# Substitutions in a nanobody designed against a Streptomyces RidA family protein

Target, a RidA family protein from Streptomyces: MTQKITRINPEHLHKTPGYHHITVVEAGRTAHLAGQCPLDRNGDLVGAGSLEKQIDQVVANAVTALAAVGAGPHHVVRSVIYVVSDQRELLAAAWRRLTESELGPAFTTASTLLGVAQLGFPGQLVEVDLTAALPD

Starting nanobody, numbered sequentially along the chain: QVQLQESGGGLVQSGGSLRLSCAASRNDGAFLSMGWYRQAPGNQRELVASIFWIGLIEYVDSVKGRFTISRDIAENTVYLQMNSLNPEDTAVYYCKGRRYDDLKLLDYWGKGTQVTVSS

Structure prediction before any mutation:
Amino acid sequence: MTQKITRINPEHLHKTPGYHHITVVEAGRTAHLAGQCPLDRNGDLVGAGSLEKQIDQVVANAVTALAAVGAGPHHVVRSVIYVVSDQRELLAAAWRRLTESELGPAFTTASTLLGVAQLGFPGQLVEVDLTAALPD
Amino acid sequence: QVQLQESGGGLVQSGGSLRLSCAASRNDGAFLSMGWYRQAPGNQRELVASIFWIGLIEYVDSVKGRFTISRDIAENTVYLQMNSLNPEDTAVYYCKGRRYDDLKLLDYWGKGTQVTVSS
């Protein structure tokens, strides 16, 4: 059975740019992905000094991780996006690149966008944390 | 399906001002971005101004300082204030919105509004 995913924006909450305030998921299997980082399969940072290149690597890694459990971006029901920046403009640029990427459907459900002081790997500028509702 | 409807076009003398507005037919979801494009006869449609949700505003160089884009997110409406108009601004102005519908990233276009600037 395919899990039903319902996106809800109540009338009394602000309009959202692509995500929904509430995502309701019927009972079923859930995959909790570790935060996806801009590392290649050897553990090396891809796109040092470039937020855009790091986002592209995180997108590729997230799609790979989802595929390993039979899921795709449209199965994502919760996302958190971490960007190393205190500049709102970089957060907006990250949101734009992520929402316009292959991973973009992931950001149509419940989502949070944060600027943070640091992430865990040296030179890391972005991390994406996903939860998916699995098919079957 | 959502439809975009422009208004505010017309004929104006050089140096004048116009305000364009564009409203969505349904307020069932916000656009990731909204913007204005224009097309003069014989030319390709070109970006004039766009605004992405949380502060990314872009203008084509020829309108910087003269045009101002703004949006009312609650009403799903975008505006273009056009000041210091000149004959080179004469074109059909199209509203564009980009959002996900049915898990697909889609572009929506209005039918356009004519702006004519006389010398």

All structures and effects on binding are presumably reasonable estimates from computation, and none was measured.

## 1. L32Q and Y100L

In the binder's CDR1, Leu32 lay against target Pro17, Gly18 and Thr99. In CDR3, Tyr100 hydrogen-bonded to the backbone of target Thr99 and covered Gly104, Pro105 and Thr108. Together, L32Q and Y100L were predicted to weaken binding greatly. The variant could not be placed reliably on the target, perhaps because leucine lacks tyrosine's ring and hydroxyl, or because glutamine suits the proline surface poorly.

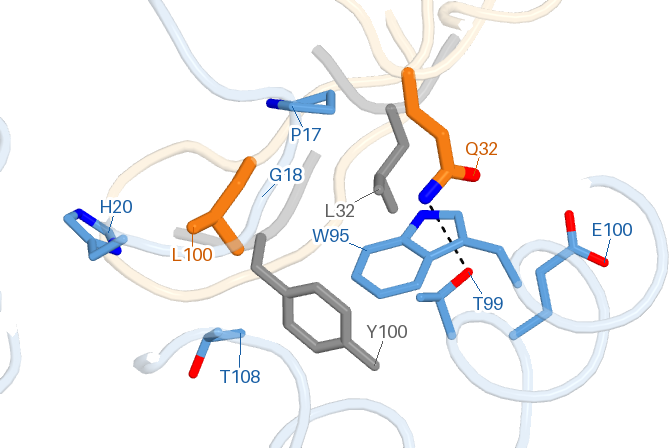
L32Q and Y100L (old side chains gray, new orange) with target residues (blue) including Pro17, Thr99 and Thr108. Each close-up shows one of several predicted models, with close polar atoms joined by dashes; the text follows the consensus of the predictions, so the two can differ.

## 2. G29D and F31L

In CDR1, Gly29 had no consistent target contact and Phe31 grazed target Pro17. The G29D/F31L variant showed a large gain in predicted affinity and became the parent sequence. Asp29 hydrogen-bonded to target Asn9 and the Thr16 backbone and lay against Lys15, while Leu31 remained peripheral. Binder Arg26 and Ala30 gained backbone hydrogen bonds to the same target loop, although Leu32 and Phe52 lost some packing. The new polar contacts probably anchored CDR1, but neither substitution was tested alone.

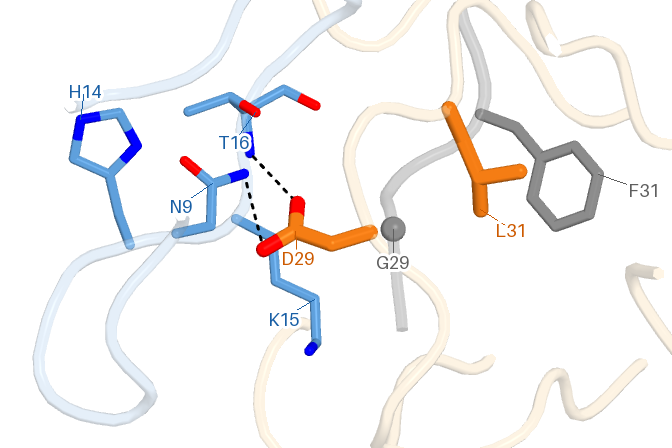
G29D and F31L with target Asn9, His14, Lys15 and Thr16.

## 3. D29T and L105Q

D29T replaced the aspartate bonded to target Asn9 and Thr16, and L105Q a CDR3 leucine resting on target Glu100. Calculations indicated that the pair strongly disfavored complex formation. No dependable binding mode emerged. Threonine may not have reproduced the carboxylate's hydrogen bonds, and glutamine may have packed less well than leucine.

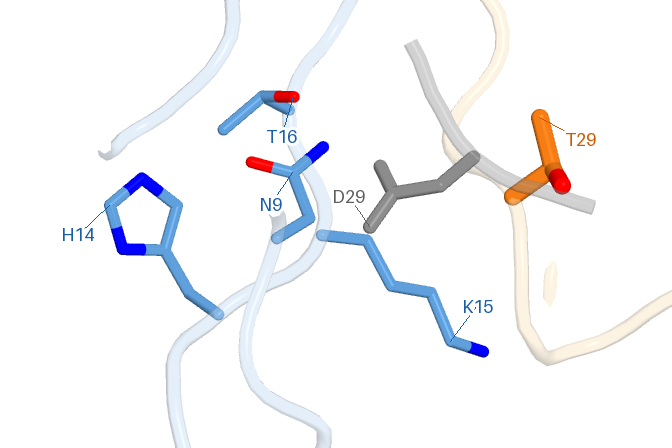
D29T with target Asn9, His14, Lys15 and Thr16.

## 4. F52W and I54E

In CDR2, Phe52 contacted target Arg96, while Ile54 nestled against target Pro17, Ala92, Trp95 and Leu113, with a backbone hydrogen bond to Arg88. The predicted affinity of F52W/I54E came out behind the parent's. Trp52 reached target Glu100 and Glu54 formed a salt bridge with Arg88, but the isoleucine's packing disappeared, as did binder Gly55's bond to Arg88. An ion pair may have been poor compensation for nonpolar contact.

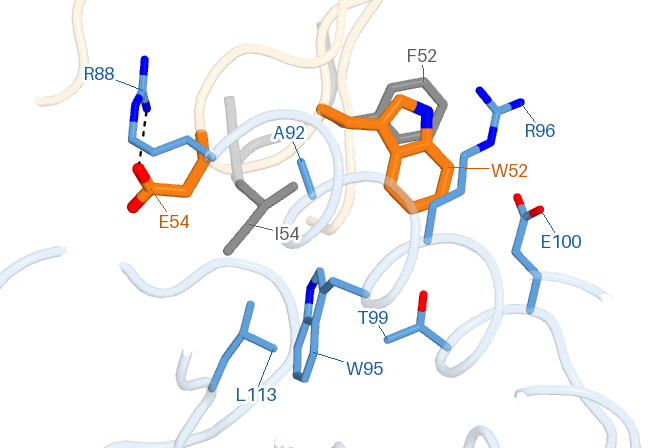
F52W and I54E with target Arg88, Trp95, Arg96 and Glu100.

## 5. N27S, G55W and L103Y

Binder Asn27 (CDR1) had no lasting contact, the Gly55 backbone (CDR2) bonded to target Arg88, and Leu103 (CDR3) touched target His74. Against the parent sequence, N27S/G55W/L103Y won on predicted affinity, and all three substitutions were carried forward. Ser27 only brushed target Lys15. Trp55 took over target Pro17 and Ala92 from Ile54, and Tyr103 spanned target Arg7, His74 and Pro105. Binder Phe52 regained target Trp95 and Trp53 reached Lys15 and Thr16, while the bonds to Arg88 were lost. The larger aromatic side chains plausibly buried more surface, though their contributions were not separated.

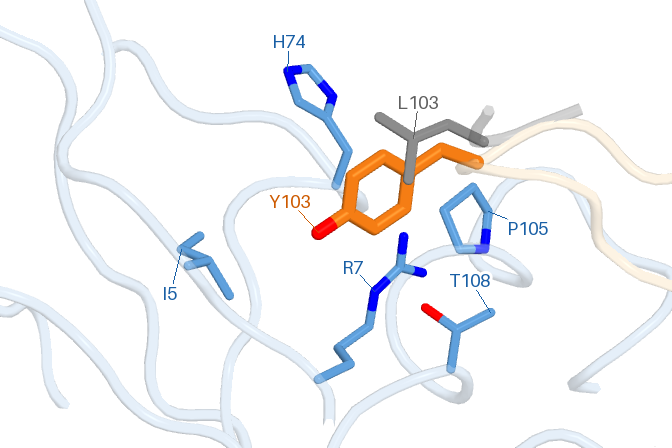
L103Y with target Ile5, Arg7, His74 and Pro105.

## 6. F52G and L56T

Binder Phe52 sat on Trp95 and Arg96 of a target helix, and Leu56 on Ala92, Ala93 and Arg96. After F52G and L56T, the modelled interface was plausibly much less stable. Gly52 hardly reached the helix, and binder Trp53 and Trp55 lost contacts with the target's Lys15–Pro17 loop. Thr56 and binder Ser50 gained hydrogen bonds to target Arg96, which apparently could not replace the lost packing.

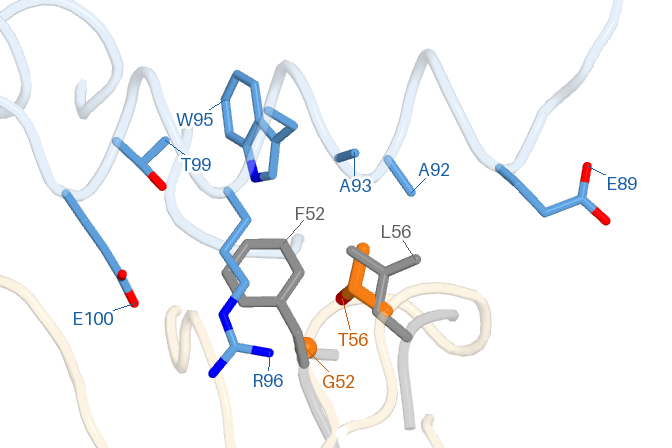
F52G and L56T with target Ala92, Ala93, Trp95 and Arg96.

## 7. S27N and F52W

Binder Ser27 skimmed target Lys15, and Phe52 rested on target Trp95 and Arg96. S27N with F52W was predicted to weaken binding. Asn27 made a backbone hydrogen bond to Lys15, and Trp52 kept both partners while bonding to target Glu100. These added contacts did not explain the decline.

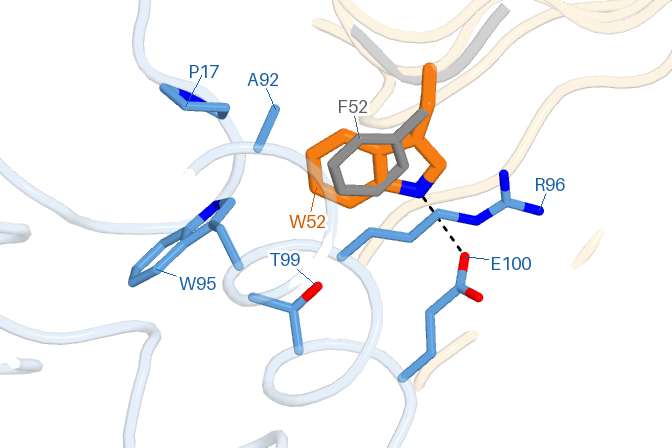
F52W with target Trp95, Arg96 and Glu100.

## 8. R98K and Y103H

In CDR3, Arg98 formed a salt bridge with target Glu100, and Tyr103 covered target Arg7, His74 and Pro105. The R98K/Y103H variant showed a loss in computed affinity. Lys98 scarcely met Glu100, and His103 retained only His74. Both replacements are shorter, so reach may have mattered beyond charge or aromaticity.

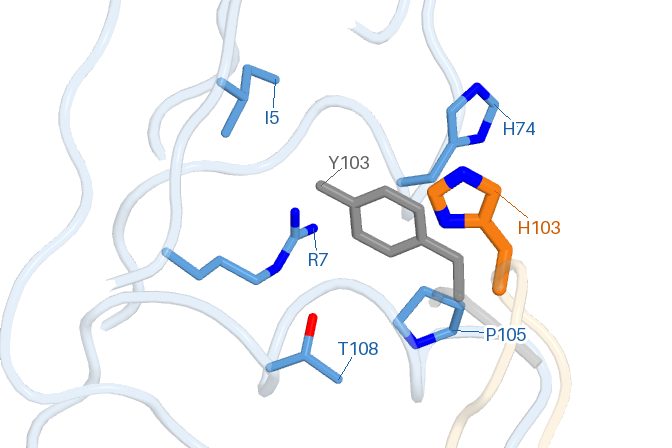
Y103H with target Arg7, His74 and Pro105.

## 9. L56S and R98Y

Binder Leu56 lay along target Ala92, Ala93 and Arg96, and Arg98 paired with target Glu100. Calculations indicated that L56S with R98Y disfavored complex formation. Ser56 made no persistent contact, Tyr98 offered Glu100 only a neutral hydrogen bond, and binder Leu105 lost its contact there. Reduced packing and the missing salt bridge were both plausible causes.

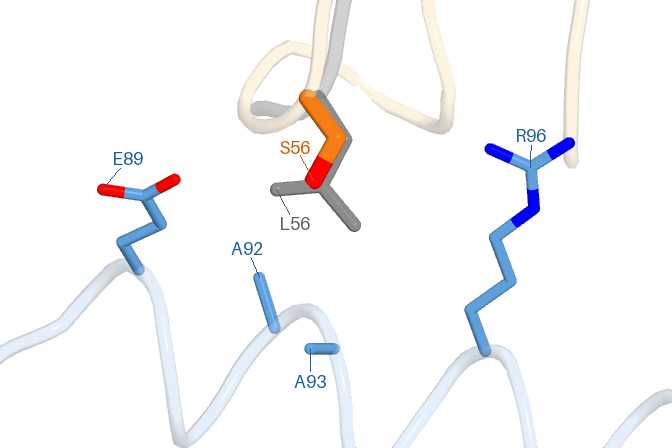
L56S with target Ala92, Ala93 and Arg96.

## 10. L32P, F52A and L105K

Binder Leu32 contacted target Pro17, Phe52 target Trp95 and Arg96, and Leu105 target Glu100. The predicted affinity of L32P/F52A/L105K came out far behind the parent's. Its position on the target was uncertain. Three hydrophobic contacts had been altered at once, and proline may also have distorted CDR1.

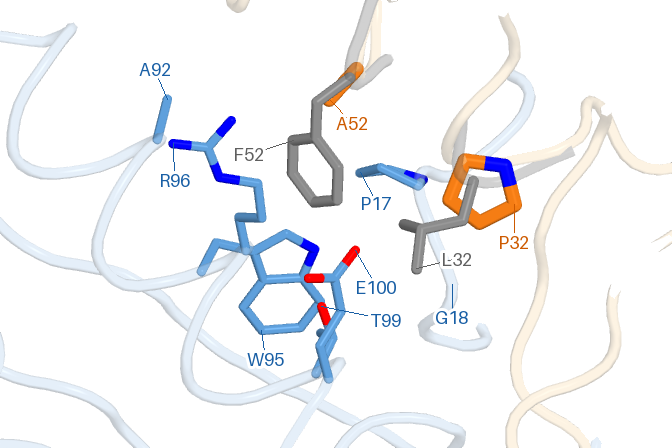
L32P and F52A, superimposed on the parent's pose, with target Pro17, Trp95 and Arg96.

## 11. F52L and Y103V

These substitutions made two binder aromatics aliphatic: Phe52, on target Trp95 and Arg96, and Tyr103, on target Arg7, His74 and Pro105. The variant lost heavily to the parent on predicted affinity. Leu52 kept its partners and added Ala92, whereas Val103 no longer reached Arg7. Flat rings may suit these arginine-bearing surfaces better than branched side chains.

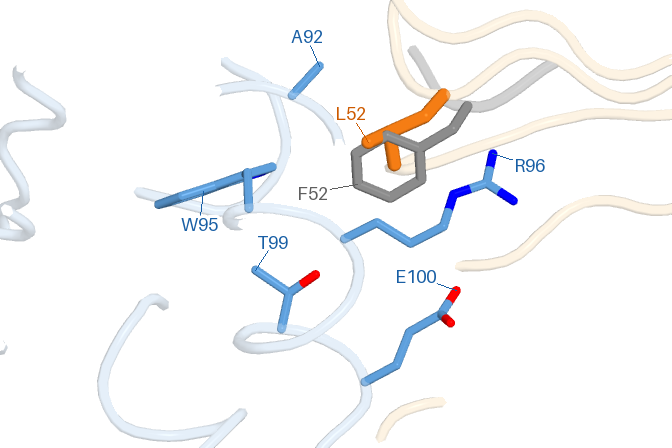
F52L with target Ala92, Trp95 and Arg96.

## 12. L56F and Y103D

Binder Leu56 touched target Ala92, Ala93 and Arg96, while Tyr103 lay across target Arg7, His74 and Pro105. After L56F and Y103D, the modelled interface was plausibly less stable. Phe56 lost Arg96. Asp103 formed a salt bridge with Arg7 and kept the other contacts, but probably buried less surface than tyrosine.

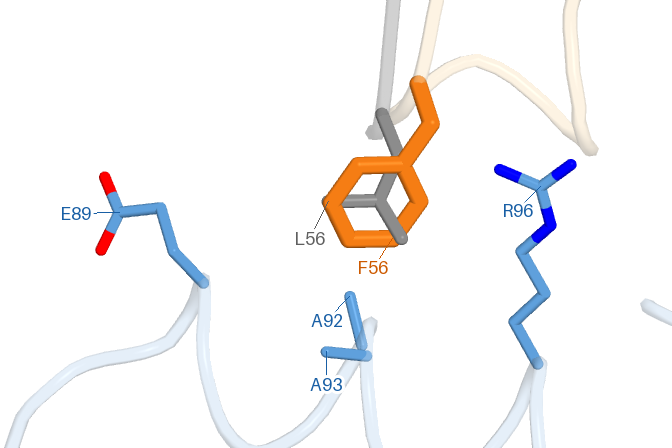
L56F with target Ala92, Ala93 and Arg96.

## 13. D102G and Y103D

In CDR3, Asp102 formed a salt bridge with target Arg7, which Tyr103 also touched. D102G with Y103D was predicted to weaken binding. Gly102 made no regular contact, and Asp103 touched only target His74 and Pro105. Moving the negative charge along the loop left Arg7 unengaged, a likely cost.

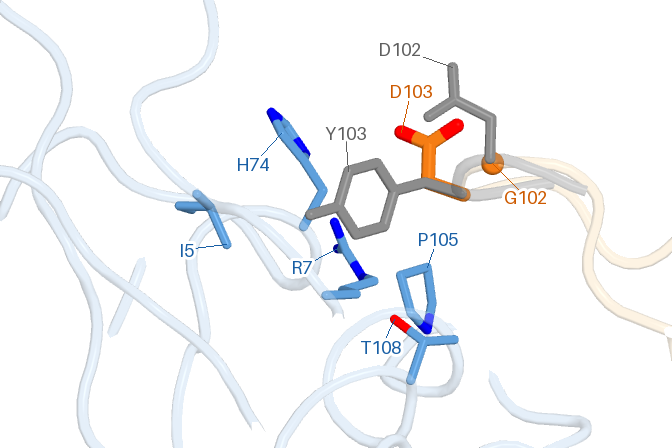
D102G and Y103D with target Arg7, His74 and Pro105.

## 14. Y103E and L105I

Binder Tyr103 covered target Arg7, His74 and Pro105, and Leu105 leaned on target Glu100. The Y103E/L105I variant showed a large loss in predicted affinity. Ile105 kept its contact, but Glu103 merely grazed Pro105, and binder Tyr100 lost its hydrogen bond to target Thr99. CDR3 had probably loosened, despite a new backbone bond elsewhere between binder Ala74 and target Lys15.

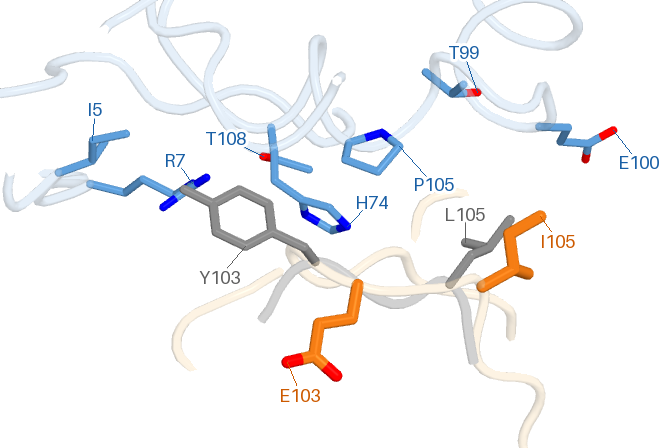
Y103E and L105I with target Arg7, His74, Glu100 and Pro105.

## 15. F52M and L56D

Binder Phe52 and Leu56 shared target Arg96, with the former also on Trp95 and the latter on Ala92 and Ala93. Calculations indicated that F52M with L56D strongly disfavored complex formation. Met52 kept both partners, and Asp56 formed a salt bridge with Arg96 but lost Ala93. Binder Trp55 exchanged target Pro17 for Arg88, and Trp53 lost Lys15. Placing a charge beside the alanines, or removing the ring, may have unsettled CDR2.

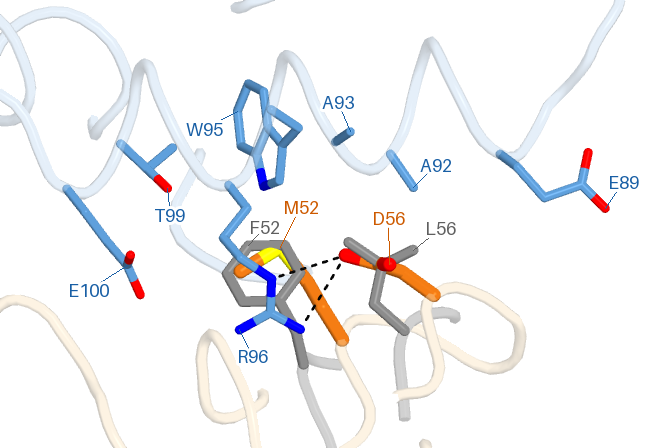
F52M and L56D with target Ala92, Ala93, Trp95 and Arg96.

## 16. W53F and Y103V

In CDR2, Trp53 spanned target Lys15, Thr16 and Pro17, while in CDR3 Tyr103 met target Arg7, His74 and Pro105. The computed affinity of W53F/Y103V came out far behind the parent's. Phe53 retained only Pro17, and Val103 again missed Arg7, suggesting that both sites benefited from large rings.

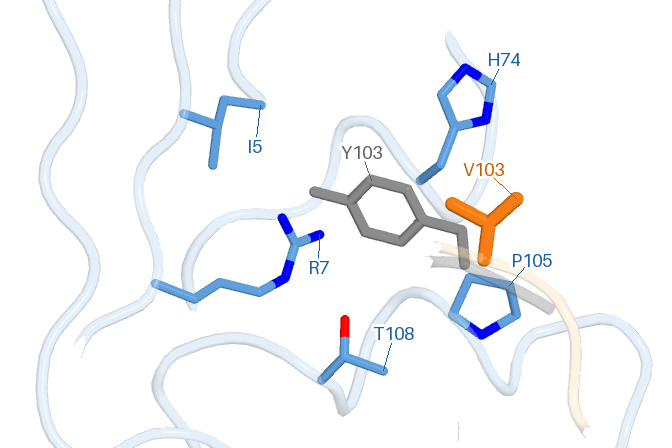
Y103V with target Arg7, His74 and Pro105.

## 17. L31F and I54T

Neither Leu31 (CDR1) nor Ile54 (CDR2) consistently touched the target in the parent sequence. The L31F/I54T variant won on predicted affinity and was retained. Neither new residue made a steady contact, although binder Asp28 gained a backbone hydrogen bond to target Lys15. Any benefit was presumably indirect, perhaps through loop shape.

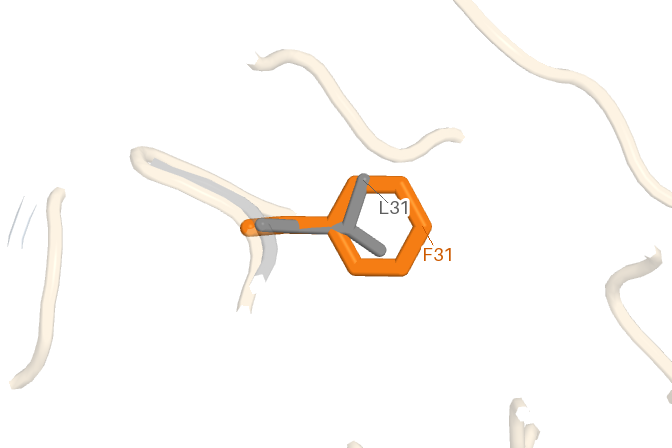
L31F, with no target residue close enough to be drawn.

## Final design and target preferences

The best design carried N27S, G29D, I54T, G55W and L103Y, with position 31 back to phenylalanine. Its interface was modelled confidently, and its predicted binding far exceeded that of the starting nanobody.

Final sequence: QVQLQESGGGLVQSGGSLRLSCAASRSDDAFLSMGWYRQAPGNQRELVASIFWTWLIEYVDSVKGRFTISRDIAENTVYLQMNSLNPEDTAVYYCKGRRYDDYKLLDYWGKGTQVTVSS

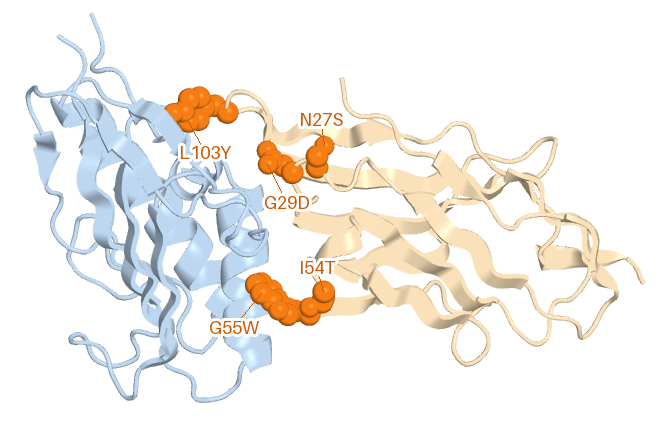
The final complex, with the target pale blue, the binder pale orange and side chains differing from the start as orange spheres.

The predictions favored coverage of three target regions, although every variant combined substitutions, so single-position preferences remain inferences. At the target's Lys15–Pro17 loop, they favored backbone hydrogen bonds from binder Arg26 and Asp28, with packing by Ala30, Leu32, Trp53 and framework Ile73. Binder Asp29 accompanied the largest gain but was not among the final contacts.

Along the target helix from Ala92 to Glu100, they favored hydrophobic binder residues (Phe52, Trp55, Leu56 and Leu105) flanked by salt bridges from binder Glu58 to target Arg96 and from binder Arg98 to target Glu100. Around target Pro105, they favored two binder tyrosines: Tyr100, bonded to the target Thr99 backbone, and Tyr103, reaching target Arg7 and His74.

The predictions disfavored shrinking these aromatic side chains, replacing the interface leucines with polar residues, and trading packing for a new salt bridge. Greater bulk was no general remedy, since variants with tryptophan at binder position 52 or phenylalanine at 56 also fell behind.